# An antibody Fv against a phage integrase domain

Our starting design was an antibody Fv set against a largely helical surface of a phage integrase central domain-containing protein from Pseudomonadota.

The target sequence: MRLQEQNKPKIPTLEASARLVYESLLPGWKNPKHGKQWITTLEQYAFPTIGAISIDTITPAHIASVLQPIWLTIPETASRVKQRLHAVMA

The starting design: VH: EVQLVQSGAEVKKPGASVKVSCKASGYNFALWRIHWVRQAPGQGLEWIGGILPMEGDTVYRRKFQGRVTMTADTSTSTVYMELSSLRSEDTAVYYCARSDSATGITVWGQGTLVTVSS VL: DVQVTQSPSSLSASVGDRVTITCRSSQSIQRLWGRNPLSWYLHKPGKAPQLLIYEASNRASGVPDRFSGSGSGTDFTLTISSLQPEDFATYYCMQYYNDPYTFGQGTKVEIK

A model of the two together, with the target as the first chain:
Amino acid sequence: MRLQEQNKPKIPTLEASARLVYESLLPGWKNPKHGKQWITTLEQYAFPTIGAISIDTITPAHIASVLQPIWLTIPETASRVKQRLHAVMA
Amino acid sequence: EVQLVQSGAEVKKPGASVKVSCKASGYNFALWRIHWVRQAPGQGLEWIGGILPMEGDTVYRRKFQGRVTMTADTSTSTVYMELSSLRSEDTAVYYCARSDSATGITVWGQGTLVTVSS
Amino acid sequence: DVQVTQSPSSLSASVGDRVTITCRSSQSIQRLWGRNPLSWYLHKPGKAPQLLIYEASNRASGVPDRFSGSGSGTDFTLTISSLQPEDFATYYCMQYYNDPYTFGQGTKVEIK
């Protein structure tokens, strides 16, 4: 076994982390329609801007840049995006 | 390692349909988008559309809307692309590929030649 | 929709030459935080496309450092600093800023 060629740890992106969190939440949703929108809302509003950024380098400014464009116009959606981003960042 | 393995070559008549499969391995199939891209002889690469397997969520390029259907079977880790009302212009190599938001399209299947001839 | 246009359509070069290929998008594809979702691919007949560069300037894993990408907004460049025999191929840029993803028309790099 070549121990030296193993474990090139990569810090996941926001997108990769979000999809893993989504997978972990699926068993807890009794209504699958509710669960479907969880990830697609992040795909629409968060991933285009910050999805490619390494999770350990995400700042409050990154989060603000996702929320500010929609905060006043679609506030219910902005609140859901904020909540879901907090869940990914925990 | 991540792999996408496609079904074999197809020969079809104009007006028929073709269904190409793409079997994924080496990653959590359900969580990542699969795209289809084709290359007609003498032409460049052309994006057809994509699917998120767990959700069944699809996006199609407008020129293919109404003729293309993409589906996924998470139990077999397989995506399908069906193209109907075939024309000679649909002769091409069809690729499936996986994407992420950082790299775009990164892992490609080996390609499937679809020939449409009268 | 965003279109991307490559230049030149083809070129002839010798081993060891510096090769530059450009890609221009029909609108800015720059996002906040320094992101430019543009990739470059190498494609040879009978093989699947191979990712070379992502986010305009990042080399994909296993790609030799003679390949480099640069640019932002609307104007992007792929450079091969010293062409090798295996580099004779067709090169494509692709934007993944939004759906539909779109490819440039390709640049064929041929042996002189």

Every structure and outcome here reflects a computer model's picture of the interface, with nothing measured in a lab. Residues are numbered sequentially along each chain, without an antibody numbering scheme.

The heavy chain's first loop, CDR-H1, lay along the target helix bearing Glu15, Arg19 and Glu23, and also formed a salt bridge to Glu43. CDR-H2 reached target Tyr22 and Leu26, while CDR-H3 met Glu15 and Ala52. The light chain's CDR-L1 covered a neighbouring patch, around target Pro48, Ile53 and His62.

## CDR-L1 and the heavy-chain loops

Trial 1 combined heavy-chain Asp100Tyr with light-chain Arg31Leu and Trp33Tyr. The aspartate had grazed target Glu15, and the arginine had hydrogen-bonded to the backbone of Pro48. The tryptophan had rested against target Ile53, Ala61, His62 and Ser65, with a hydrogen bond to that serine. After these mutations, predicted affinity was lower. The variant could not be placed reliably on the target, and no single mutation could be blamed.

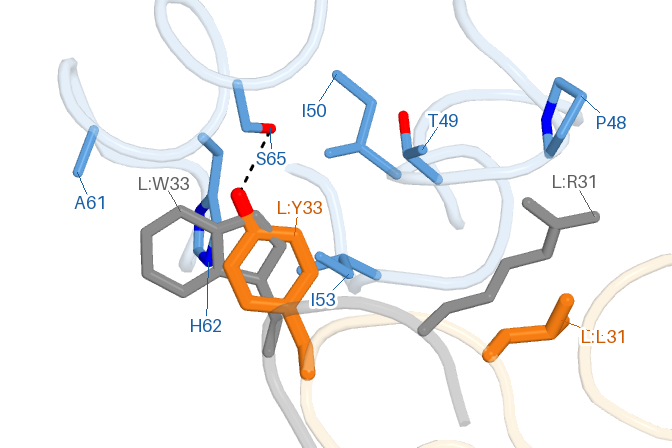
Light-chain Trp33Tyr and Arg31Leu, with old side chains in gray, new ones in orange, and target residues including Pro48, Ile53 and His62 in blue. Dashes in these pictures mark polar contacts in a single prediction; some don't hold up in repeat predictions, and the text doesn't count them.

Trial 2 made heavy-chain Met54Glu and Thr106Tyr along with light-chain Trp33Ala. The methionine had touched target Tyr22 and Leu26, the threonine had no lasting contact, and the tryptophan had covered the Ile53 patch. Under these mutations, modelled binding was worse. No dependable pose emerged, though losing a large ring or putting a charge beside a leucine could each have been costly.

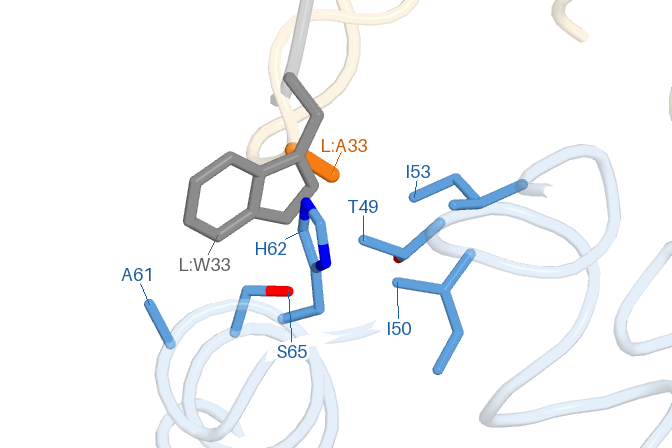
Light-chain Trp33Ala, with target Ile53, Ala61, His62 and Ser65.

Trial 3 brought together heavy-chain Leu52Asn, Glu55Asp and Ala102Ile. The leucine had skimmed target Arg19 and Glu43, the glutamate had hydrogen-bonded to Tyr22, and the alanine had sat against Ala52. Against the best design so far, still the start, this variant likely lost on predicted binding. Its placement was uncertain, leaving the cause open.

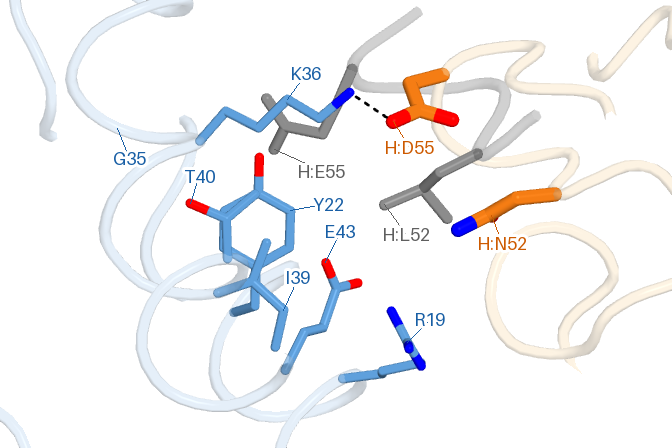
Heavy-chain Glu55Asp and Leu52Asn, with target Arg19, Tyr22, Lys36 and Glu43.

Trial 4 was a single mutation, heavy-chain Met54Ile, at the residue facing target Tyr22 and Leu26. The computed verdict was that it made little difference, and it was not kept. Isoleucine held on to Tyr22 but not Leu26, while heavy-chain Asn28 gained packing against target Glu23. Perhaps those small changes balanced out.

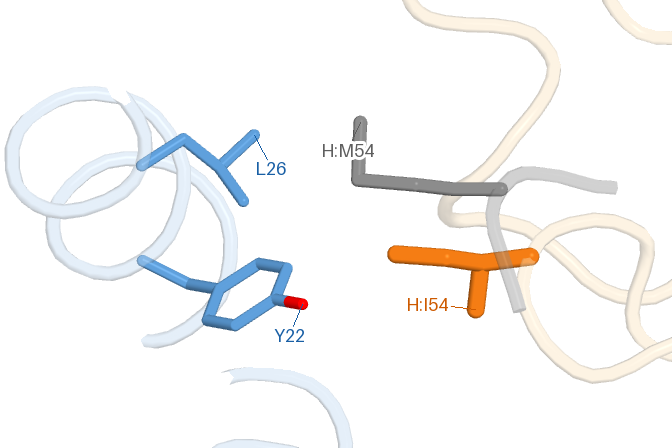
Heavy-chain Met54Ile beside target Tyr22 and Leu26.

Trial 5 made light-chain Trp33Pro, replacing the ring that lay over target Ile53 and His62. Swapped into the best design so far, it impaired predicted binding. There was no trustworthy pose to inspect, but proline offers neither tryptophan's broad face nor its hydrogen-bond donor, which plausibly explained the loss.

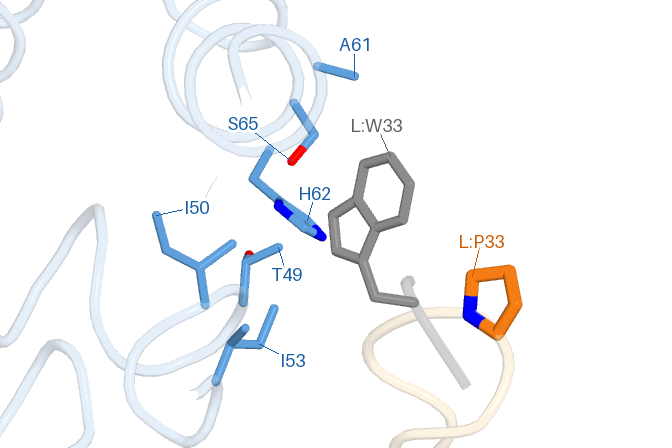
Light-chain Trp33Pro laid onto the earlier design's pose, with target Ile53, Ala61, His62 and Ser65.

## Along the helix from target Glu15 to Glu23

Trial 6 made heavy-chain Asp100Lys, reversing the charge of a residue that had only brushed target Glu15. After this mutation, computed affinity was lower. You might have expected a lysine to suit a nearby glutamate, yet the variant had no well-defined position on the target.

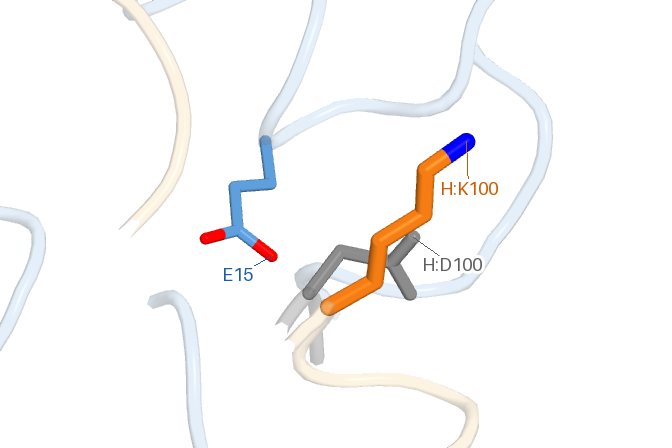
Heavy-chain Asp100Lys near target Glu15.

Trial 7 made heavy-chain Asp100Asn, keeping roughly the same shape beside target Glu15 while removing the charge. With it, modelled binding was worse, and the pose was again unresolved. The aspartate's faint contact did not explain either result. It may have helped hold CDR-H3 in shape, but that is only an inference.

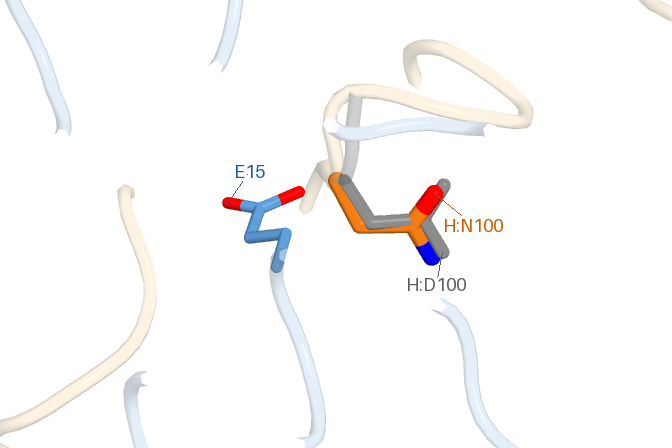
Heavy-chain Asp100Asn near target Glu15.

Trial 8 made heavy-chain Leu31Trp. The leucine had lain against target Arg19 and Glu23, with its backbone hydrogen-bonded to Arg19. Against the best design so far, the variant likely lost on predicted binding. It could not be positioned with confidence; possibly the ring was too bulky for a spot where the backbone came so close to the target.

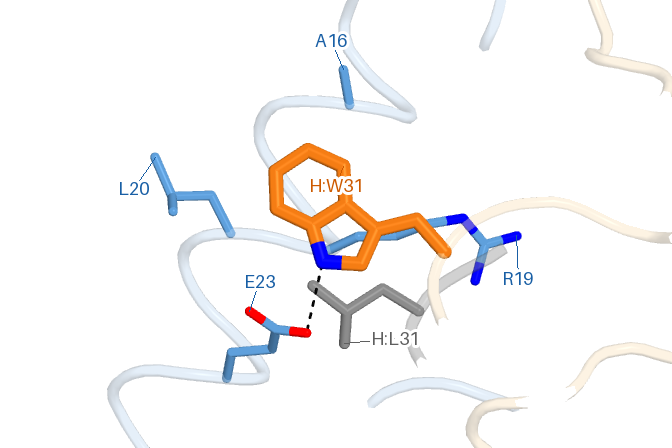
Heavy-chain Leu31Trp, with target Ala16, Arg19, Leu20 and Glu23.

## The CDR-H2 and CDR-L1 flanks

Trial 9 made heavy-chain Glu55Ala, removing the side chain that had hydrogen-bonded to target Tyr22. The computed verdict was strongly beneficial, and this became the best design so far. The alanine settled against target Lys36, and heavy-chain Asp57 picked up a contact with target Thr40. A small side chain may have let the loop fit more closely, while sparing the cost of stripping water from a carboxylate.

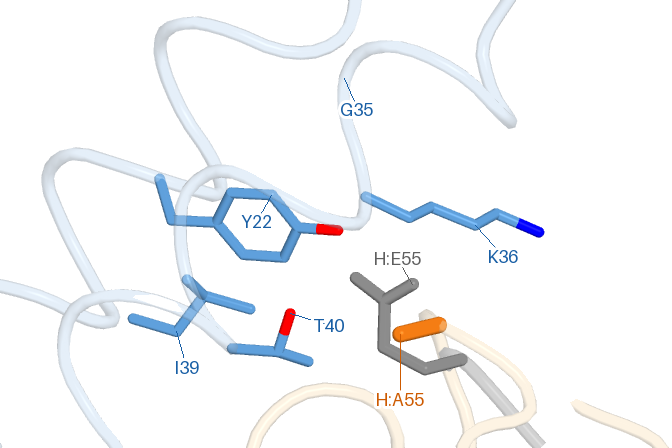
Heavy-chain Glu55Ala, with target Tyr22, Lys36 and Thr40.

Trial 10 made light-chain Trp33Pro on this new background, where the tryptophan still touched target Ile53, Ala61, His62 and Ser65. Swapped in, it severely impaired predicted binding. Proline made no lasting contact with the target. Heavy-chain Ser101 gained contacts with target Gly51 and Ala52, apparently too little to make up for the uncovered patch.

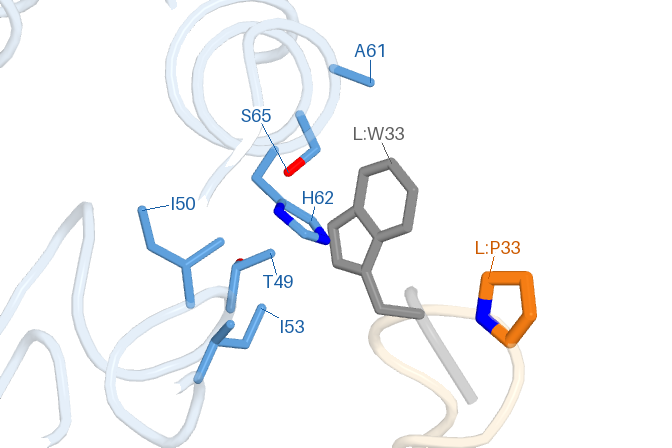
Light-chain Trp33Pro, with target Ile53, Ala61, His62 and Ser65.

Trial 11 combined heavy-chain Ala55Asp and Ser101Arg with light-chain Arg35Leu. The alanine had touched target Lys36, and the serine had hydrogen-bonded to Glu15 through both backbone and side chain. The light-chain arginine by now only skimmed target Pro48, Thr49 and Ala52. After these mutations, predicted affinity was far lower, with no reliable pose. Restoring an acid at heavy-chain position 55 might have undone the earlier gain, but the three effects could not be separated.

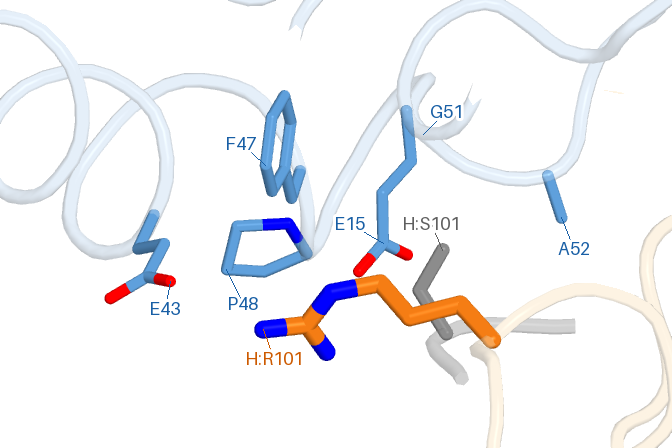
Heavy-chain Ser101Arg, with target Glu15, Glu43, Phe47 and Pro48.

Trial 12 made light-chain Trp33Gly, taking away the whole side chain that had spanned target Ile53 and Ser65. Under this mutation, modelled binding was far worse. Glycine had no steady hold on the target, and the salt bridge from heavy-chain Arg33 to target Glu43 vanished, although heavy-chain Ser101 gained a hydrogen bond to the backbone of target Ala52. The tryptophan may therefore have helped seat the whole Fv.

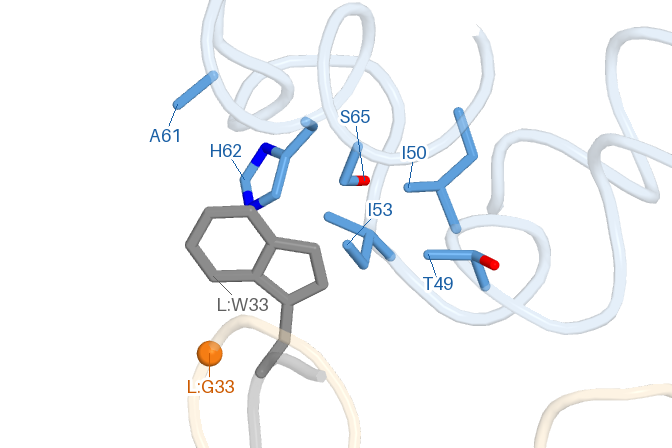
Light-chain Trp33Gly, with target Ile53, Ala61, His62 and Ser65.

Trial 13 made light-chain Arg35Tyr, at the residue in glancing contact with target Pro48, Thr49 and Ala52. Against the best design so far, it likely tied on predicted binding, so the arginine stayed. Tyrosine leaned on Ala52, which suggested that a positive charge was not essential here.

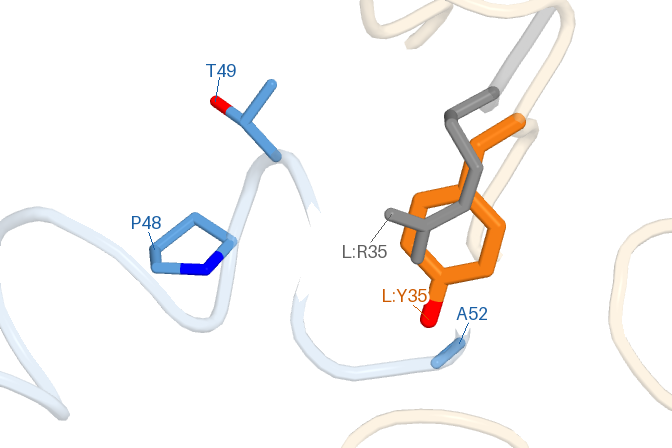
Light-chain Arg35Tyr beside target Pro48, Thr49 and Ala52.

## Across the heavy-chain face

Trial 14 made heavy-chain Ser101Phe, replacing the serine whose hydroxyl and backbone both bonded to target Glu15. The computed verdict was beneficial, and the mutation joined Glu55Ala in the best design so far. The backbone hydrogen bond survived, and the ring nestled among target Glu15, Glu43, Phe47 and Pro48. Burying that extra surface probably outweighed the hydroxyl's lost bond.

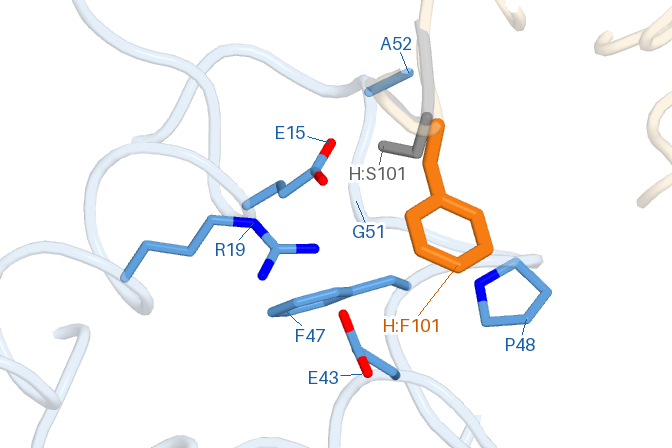
Heavy-chain Ser101Phe, with target Glu15, Glu43, Phe47 and Pro48.

Trial 15 combined heavy-chain Leu52Tyr, Ala55Trp and Phe101Gln. The leucine had been touching target Ile39, the alanine Lys36, and the phenylalanine the site around Phe47. Swapped in together, they impaired predicted binding. The tyrosine only grazed target Glu43, while the tryptophan hydrogen-bonded to Tyr22 and met Pro32 and Lys36. The glutamine kept target Glu15 and Phe47 but traded Glu43 and Pro48 for Ala52. Heavy-chain Arg33 lost its salt bridge, and Asp57 parted from target Thr40 and Glu43. A bulkier CDR-H2 may have shifted the fit, though losing the phenyl ring could also have mattered.

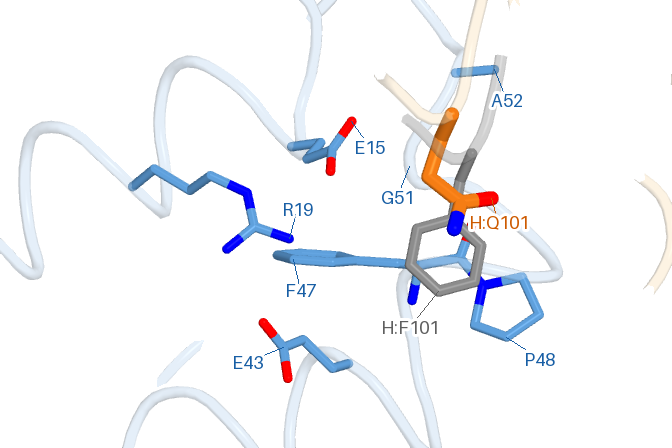
Heavy-chain Phe101Gln, with target Glu15, Glu43, Phe47 and Ala52.

Trial 16 combined heavy-chain Leu31Ile, Met54Ala and Thr106Tyr. The leucine had contacted target Arg19 and Glu23, the methionine Tyr22 and Leu26, and the threonine nothing consistently. After these mutations, predicted affinity was higher, and all three were kept. Isoleucine preserved the old contacts and added target Leu20 and Tyr22, alanine still reached Tyr22 and Leu26, and the new tyrosine found no steady partner. Heavy-chain Asn28 gained packing against target Glu23, while heavy-chain Leu52 let go of Ile39. A snugger fit along the helix seemed plausible, but no one mutation could take the credit.

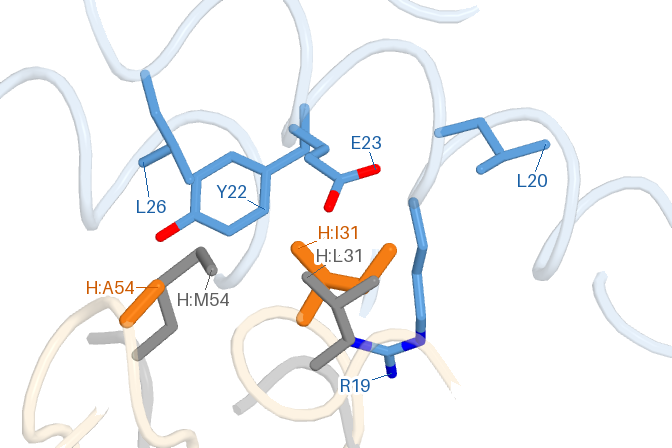
Heavy-chain Leu31Ile and Met54Ala, with target Arg19, Leu20, Tyr22, Glu23 and Leu26.

## The interface as a whole

The best design overall came from trial 16. It carried heavy-chain Leu31Ile, Met54Ala, Glu55Ala, Ser101Phe and Thr106Tyr, with the light chain unchanged. Its interface was modelled with confidence, and its predicted binding was far better than the start's.

The final design: VH: EVQLVQSGAEVKKPGASVKVSCKASGYNFAIWRIHWVRQAPGQGLEWIGGILPAAGDTVYRRKFQGRVTMTADTSTSTVYMELSSLRSEDTAVYYCARSDFATGIYVWGQGTLVTVSS VL: DVQVTQSPSSLSASVGDRVTITCRSSQSIQRLWGRNPLSWYLHKPGKAPQLLIYEASNRASGVPDRFSGSGSGTDFTLTISSLQPEDFATYYCMQYYNDPYTFGQGTKVEIK

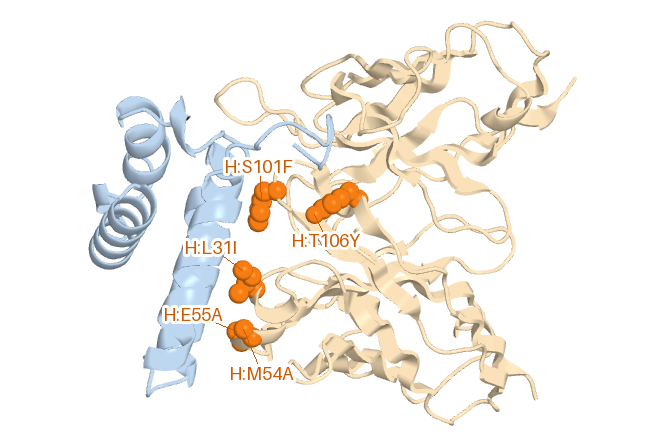
The whole final complex, with the target in pale blue, the binder in pale orange, and side chains that differ from the start as orange spheres.

So what did this target want? The predictions favored an aromatic anchor on each chain: light-chain Trp33 over target Ile53, Ala61, His62 and Ser65, and heavy-chain Phe101 against target Phe47 and Pro48. They strongly favored a small, neutral alanine at heavy-chain position 55, beside target Lys36. Along the Arg19 helix, the preferred combination had a medium aliphatic side chain at heavy-chain position 31 and a small one at 54.

Polar contacts surrounded this packing. Heavy-chain Arg33 and Asp57 formed salt bridges with target Glu43 and Lys36, respectively, though neither was mutated to test its worth. The backbones of heavy-chain positions 31 and 101 bonded to target Arg19 and Glu15.

The predictions argued against shrinking light-chain Trp33 and, on the heavy chain, against tryptophan at 31, an acid at 55, or replacing Asp100, however slight its contact looked.